Mutating a nanobody against a Bacillus DUF3221 domain-containing protein

Target, the DUF3221 domain-containing protein (possibly one domain of it): MRKIGILVLAFFAFISGCNDKEENKIKTPKMQNLVGFILFKDDKSAVFLEGKHAPEKEDFELSQDRLIRKYKNHVVILGLSQIENKEDLVAGKKMKVWFNTLKESDPPKATIKKFNWL

Starting nanobody, numbered sequentially rather than by an antibody scheme: QVQLQESGGGLVQAGDSLRLSCAASGRLIGIKNMGWFRQAPGKEREFVAGINLLDDSTHYADFVKGRFTISRDNVKNTVYLQMNSLKPEDTAVYYCAATRFEDDLTDVGEVDYWGQGTQVTVSS

In silico complex, binder last:
């Protein structure tokens, strides 16, 4: 399990005997995020268009290569292996996705950990 | 894949002002925050100022309060640090930083991309 997310705020900062709780400090993992829309998906991955504005109707009929030519680096491939509710994903609906790292491939890729609808 | 290029450093006298610039280029998708850090000789790199690119909110280290101002030009993908009332203890290499984390940028460990740095030297 990858859960490293316990936040303990220690107000005992360095009062002579520092109790920064460095010995027991709990750190919440930070994740990156993108806002956008799924255009296509299968069991393992989704084609995601990053941006605030909904995709055009024609975008749902374009190939991945054509989307990349049209939108360049705003097309991102999402890996779905780490989410358990991937059947809830809906194309064309505005969403936020979270991930640890954006892989700098062409197109960019991210294995998402969670998502929320916006 | 993100390149950050600082400029505007130099040698100045105590009390002077300088304006640093950081031009961002490359794959800027998902960059949420930019900011400035500095590193004096023999010291750890420390946070100076940060700006959230979504809402333009700004944050400063305590030692900077009232003297430095961070701002940006969205069209040019450039972030600025206006440094007024410079003191000899402000002497350092100043680094532009960018992150894809949504939380305010205040920690070296949160930085995804660094610039090469620009030297600021403040003489008495």
């Amino acid at each position: 399990m990858r859960k490293i997310g316990i936040l303990v705020l220690a107000f005992f900062a360095f009062i002579s005997g520092c109790n920064d709780k460095e010995e027991n400090k709990i750190k919440t993992p930070k994740m990156q995020n993108l806002v956008g829309f799924i255009l296509f998906k299968d069991d393992k991955s989704a084609v995601f268009l990053e941006g605030k504005h909904a995709p055009e109707k024609e975008d749902f009929e374009l190939s991945q290569d054509r989307l990349i030519r049209k939108y360049k680096n705003h097309v991102v491939i999402l890996g779905l292996s780490q989410i358990e509710n991937k059947e809830d994903l809906v194309a064309g609906k505005k969403m936020k996705v979270w991930f640890n790292t954006l892989k700098e491939s062409d197109p960019p890729k991210a294995t998402i950990k969670k998502f929320n609808w916006l | 894949q993100v390149q950050l290029q600082e400029s505007g450093g130099g040698l100045v006298q105590a009390g002077d002002s300088l304006r640093l610039s950081c031009a961002a280029s490359g794959r800027l998708i998902g960059i949420k925050n930019m900011g400035w850090f500095r590193q004096a000789p023999g010291k750890e790199r420390e946070f100076v100022a940060g700006i959230n690119l979504l809402d333009d909110s700004t944050h400063y280290a305590d030692f900077v309060k009232g003297r430095f101002t961070i701002s940006r030009d969205n069209v040019k993908n450039t972030v600025y640090l206006q440094m007024n009332s410079l003191k000899p203890e402000d002497t350092a290499v100043y680094y532009c930083a960018a992150t894809r984390f949504e939380d305010d940028l205040t920690d070296v460990g949160e930085v995804d991309y660094w610039g090469q740095g620009t030297q600021v030297t403040v003489s008495s």

All structures and binding outcomes here are computed predictions, and none has been checked by experiment.

Round 1 tests F101D in the nanobody's CDR3, which is predicted to diminish binding. In the starting design, F101 rests against target residues K30, M31 and Q32. The aspartate variant cannot be placed reliably on the target, so its contacts are unknown. An acid might seem a good match for K30, but the result suggests that this stretch is better served by a broad nonpolar side chain. The starting design remains the parent sequence.

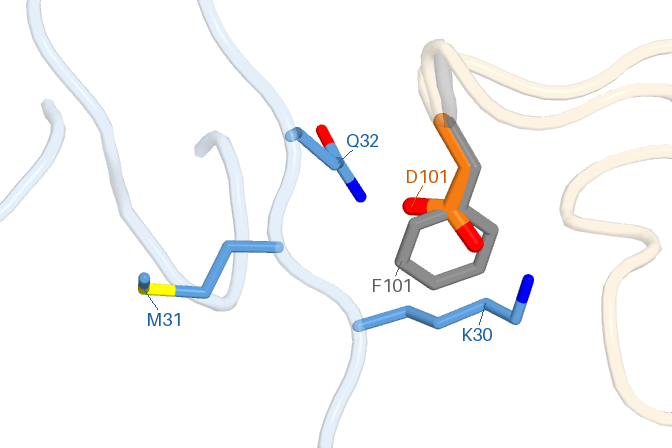
F101D, overlaid on the earlier design's pose beside target K30, M31 and Q32, with the old side chain gray, the new one orange and target residues blue. Dashes in these pictures mark polar contacts in a single prediction; the text goes by what most predictions agree on, which may be fewer bonds.

Round 2 tries F101W, and affinity is expected to fall. Tryptophan keeps the aromatic character that F101 presents to target K30, M31 and Q32, but adds a second ring and a polar NH. Again no dependable pose emerges. Aromaticity alone appears to be insufficient, and F101 stays.

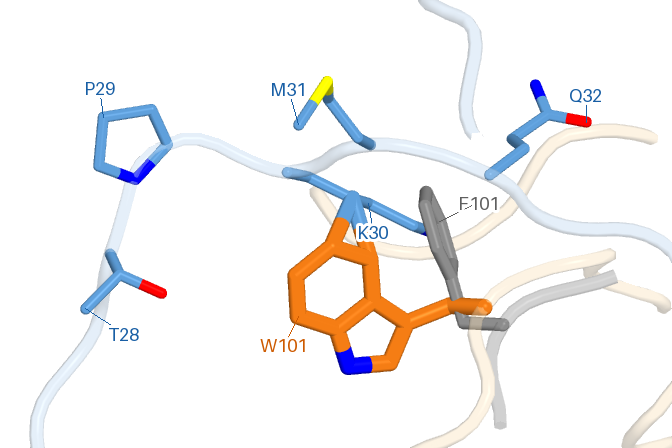
F101W, shown with target T28, P29, K30, M31 and Q32.

In round 3, G30Q/E102Q is predicted to diminish binding sharply. The nanobody's G30, in CDR1, only grazes target L34, while its E102, in CDR3, forms a hydrogen bond to target N33 and a salt bridge with K96. Glutamine at 102 could still hydrogen bond but has no charge to offer the lysine, and glutamine at 30 adds bulk where there was none. The variant's placement is uncertain and either mutation could be responsible. Both are dropped.

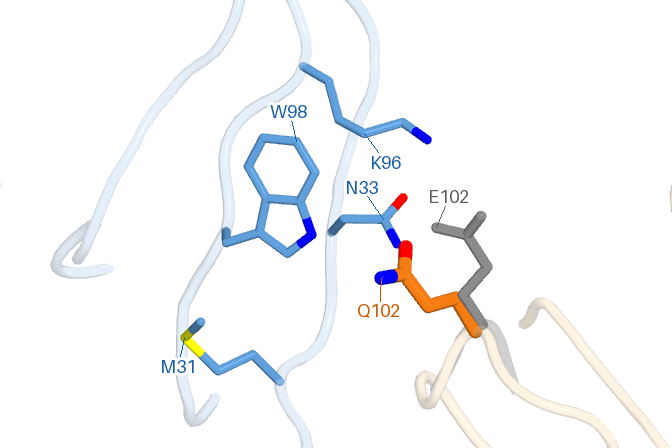
E102Q, overlaid on the earlier design's pose near target M31, N33, K96 and W98.

Round 4 brings K32Y in CDR1, which is expected to reduce affinity. The nanobody's K32 lies along target N33 and hydrogen bonds to both its side chain and its backbone. With tyrosine, the complex has no trustworthy pose. A rigid ring probably cannot reproduce the way a flexible lysine reaches both acceptors, and K32 is retained.

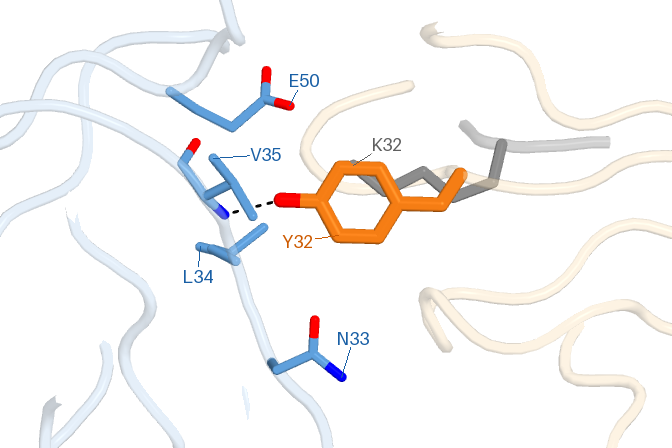
K32Y, shown with target N33, L34, V35 and E50.

Round 5 makes the CDR3 mutation E110D, which is predicted to boost binding. E110 forms a salt bridge with target K30. Aspartate keeps that bridge and also nestles against the lysine. Being one methylene shorter, it may hold the same charge in a snugger, less mobile arrangement. The E110D variant becomes the parent sequence.

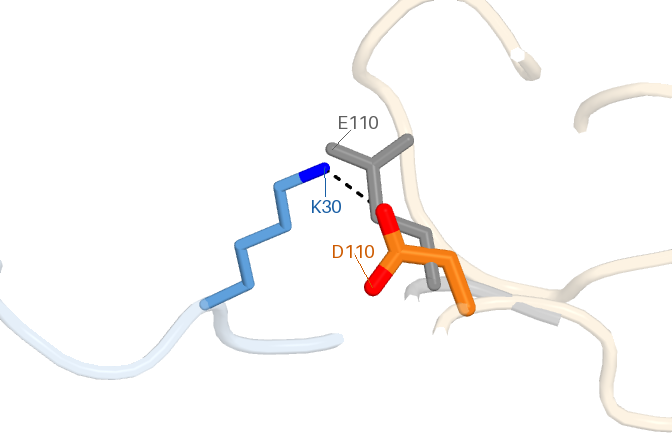
E110D, shown with target K30.

Round 6 tests R27E in CDR1, and a large drop in affinity is expected. In the parent sequence, R27 hydrogen bonds to target N73 and to the backbone of E104 and S105, lies against N73, E104 and P108, and forms salt bridges with E104 and D106. The glutamate variant has no reliable placement. Reversing the charge beside two target acids plausibly replaces attraction with repulsion, and the mutation is discarded.

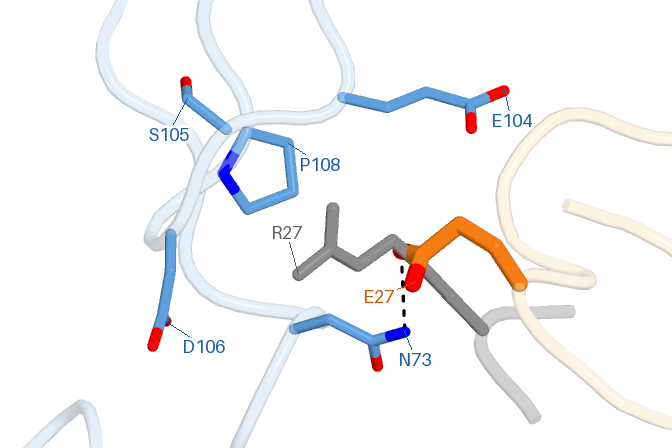
R27E, shown with target N73, E104, S105, D106 and P108.

Round 7 combines I29T/E102S, a pair predicted to diminish binding substantially. The nanobody's I29, in CDR1, sits against target L34 and E50, and threonine offers less nonpolar surface there. Serine at 102 has neither the charge nor the reach that glutamate uses to engage target K96 and N33. The pose is again unresolved. Both variants that replace E102 fare badly, which hints that it matters, but each carries a second mutation. The parent sequence is unchanged.

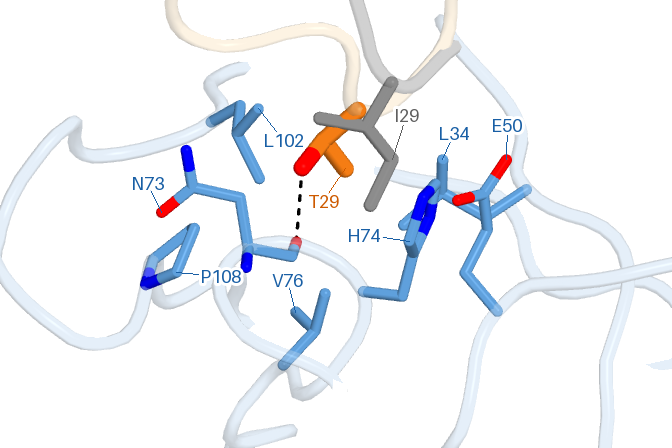
I29T, shown with target L34, E50, N73, H74, V76, L102 and P108.

With R27L in round 8, affinity is expected to rise. Leucine gives up all of arginine's hydrogen bonds and salt bridges. It keeps close contact with target N73, E104 and P108 and adds contact with L102. The likely explanation is that this patch, despite its acids, rewards a compact nonpolar side chain against its leucine and proline. Polar bonds at a protein surface must compete with water and can be worth less than they appear. R27L joins E110D in the parent sequence.

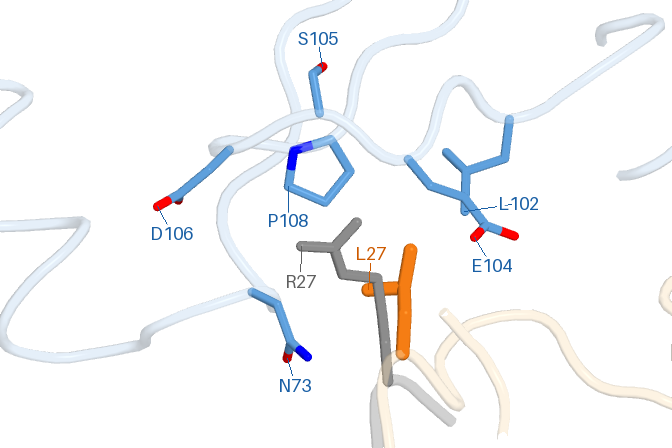
R27L, shown with target N73, L102, E104, S105, D106 and P108.

Round 9 tries D110T, which is expected to reduce affinity greatly. The salt bridge between the nanobody's D110 and target K30 disappears, and threonine makes no lasting contact in its place. Since both glutamate and aspartate engage the lysine, negative charge seems to be the main requirement here, with length a refinement. D110 is kept.

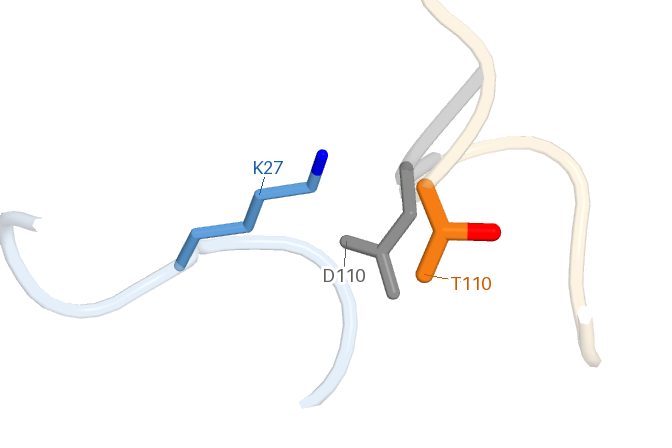
D110T, with the old nanobody overlaid on the new pose and target K27 drawn.

Round 10 returns to CDR3 position 101 with F101M, and binding is predicted to weaken. Where phenylalanine covers target K30, M31 and Q32, methionine reaches only K30. The neighboring nanobody residue R100 gains a contact with target L102, evidently too little to compensate. A slender nonpolar chain appears to cover this stretch less well than a flat ring, so F101 remains.

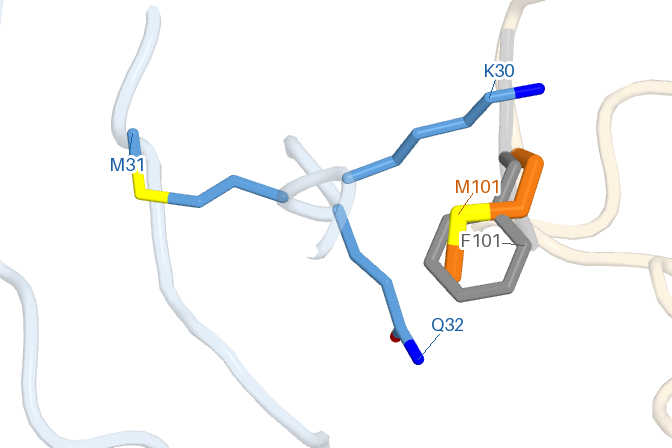
F101M, shown with target K30, M31 and Q32.

In round 11, L27R/D112N is predicted to diminish binding markedly. The restored arginine touches target N73, D106 and P108, hydrogen bonds to the S105 backbone and forms a salt bridge with D106, but it loses leucine's contacts with L102 and E104. In CDR3, D112 has no persistent partner, and N112 only brushes target Q32. Round 8 makes the arginine the likelier cause, although this pair cannot separate the two. Neither mutation is carried forward from this round.

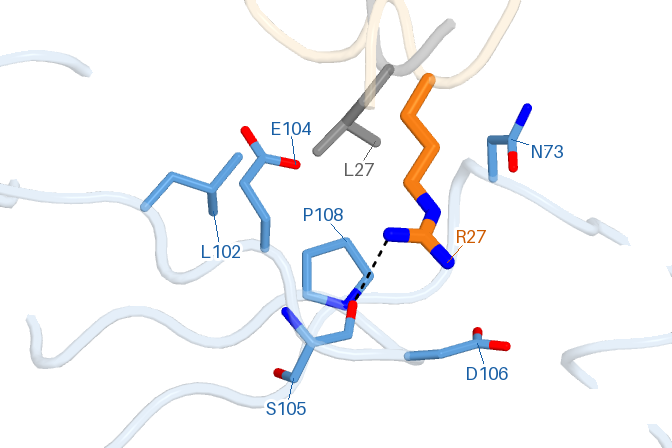
L27R, shown with target N73, L102, E104, S105, D106 and P108.

Round 12 repeats F101W, now on the parent sequence carrying R27L/E110D, and it is expected to reduce affinity. This time the contacts can be read: tryptophan lies against target K30 and M31 but loses Q32. The larger ring apparently does not settle across the whole stretch as phenylalanine does, and F101 is again retained.

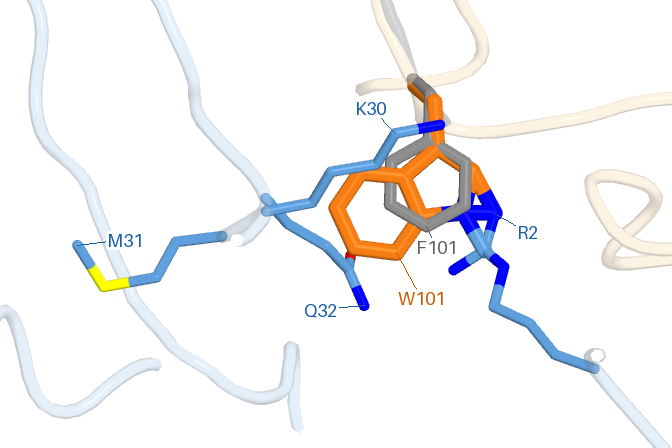
F101W, with the old nanobody overlaid on the new pose and target R2, K30, M31 and Q32 drawn.

Round 13 pairs D107N/D112N in CDR3, which is expected to enhance affinity. Nanobody position 107 has no sustained contact with the target as either residue, and position 112 goes from none to a faint touch on target Q32. These contacts do not explain the gain. Removing two unpaired charges from an acidic loop might ease repulsion or alter the loop's shape, but that is conjecture, and neither mutation can be credited alone. Both enter the parent sequence.

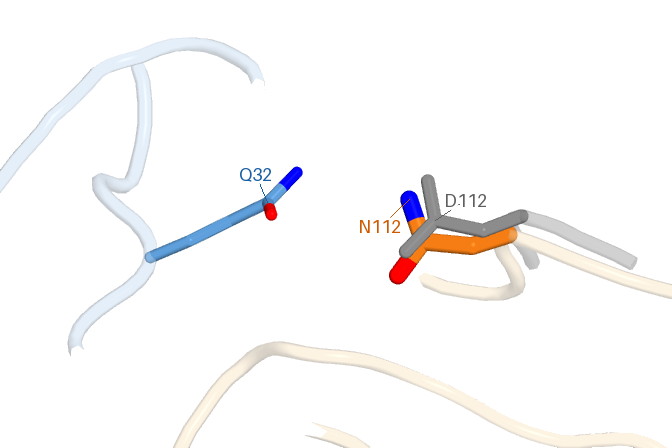
D112N, shown with target Q32.

Round 14 tests L27G, and predicted binding falls steeply. Without a side chain, nanobody position 27 lets go of target N73, L102, E104 and P108. The backbone hydrogen bond from framework residue Q1 to target E104 is lost too. This suggests that leucine's advantage comes from occupying the patch and not merely from removing arginine. L27 stays.

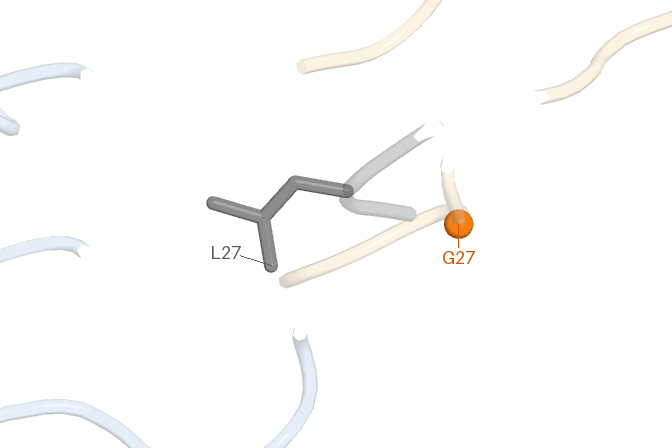
L27G, with the old nanobody overlaid on the new pose and no target residue close enough to draw.

Round 15 makes L27R on its own, which is expected to reduce affinity considerably. Arginine forms a salt bridge with target E104 and touches P108, but the contacts with N73 and L102 go and the nanobody shifts on the target. In the new position, nanobody I29 meets target V76, L54 meets V35, and D56 pairs with K52. Meanwhile nanobody Q1 loses its bond to target E104, I29 leaves L102, and R100 leaves Q32. The new contacts evidently do not repay those losses, and arginine could by itself account for the result of round 11. The parent sequence keeps L27.

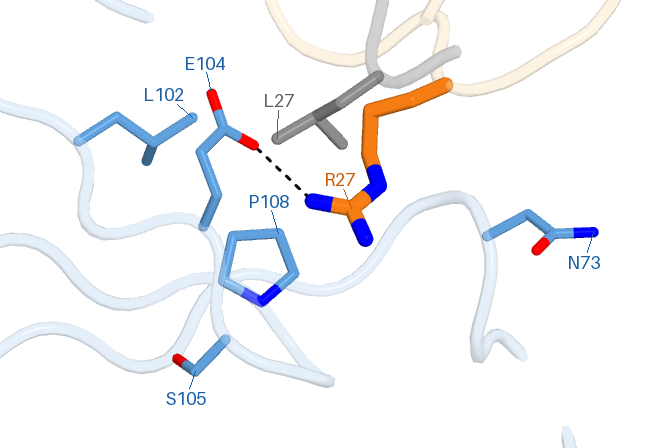
L27R, shown with target N73, L102, E104, S105 and P108.

The best design overall is the parent sequence from round 13, carrying R27L/D107N/E110D/D112N. It has a confidently modelled interface and is predicted to bind far better than the starting nanobody.

Final sequence: QVQLQESGGGLVQAGDSLRLSCAASGLLIGIKNMGWFRQAPGKEREFVAGINLLDDSTHYADFVKGRFTISRDNVKNTVYLQMNSLKPEDTAVYYCAATRFEDDLTNVGDVNYWGQGTQVTVSS

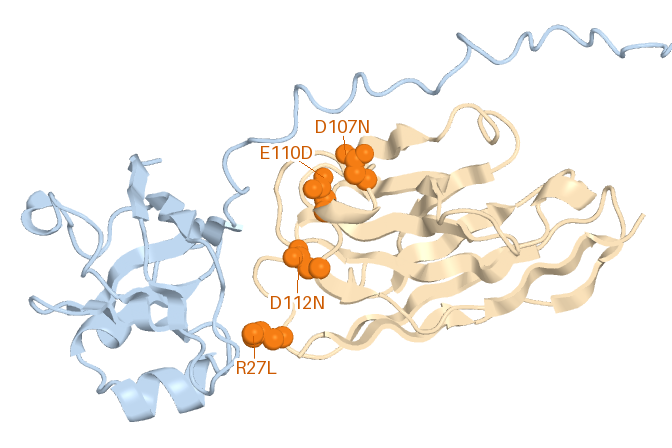
The whole final complex, with the target pale blue, the nanobody pale orange and the side chains that differ from the start as orange spheres.

The predictions favor a binder that covers two parts of this target with well-fitted nonpolar side chains. In CDR1, leucine at 27 occupies the patch formed by target N73, L102, E104 and P108, with I29 alongside against target L34, E50, H74 and L102. In CDR3, phenylalanine at 101 spans target K30, M31 and Q32 better than the smaller, larger or charged replacements tried.

Around these, the predictions favor acids facing the target's lysines: aspartate at 110, ahead of glutamate, pairs with K30, as does D103, while E102 pairs with K96 and hydrogen bonds to N33. The nanobody's K32 supplies further hydrogen bonds to target N33, and its Q1, R100 and Y113 all engage target E104. Q1, R100, D103 and Y113 are never varied, and I29 and E102 change only in double mutants, so their individual importance is less certain. Asparagines at 107 and 112 are favored as a pair, for reasons the contacts leave open.

The choices to avoid, on these predictions, are arginine, glutamate or glycine at nanobody position 27, tyrosine at 32, aspartate, methionine or tryptophan at 101, threonine at 110, and the pairs G30Q/E102Q and I29T/E102S.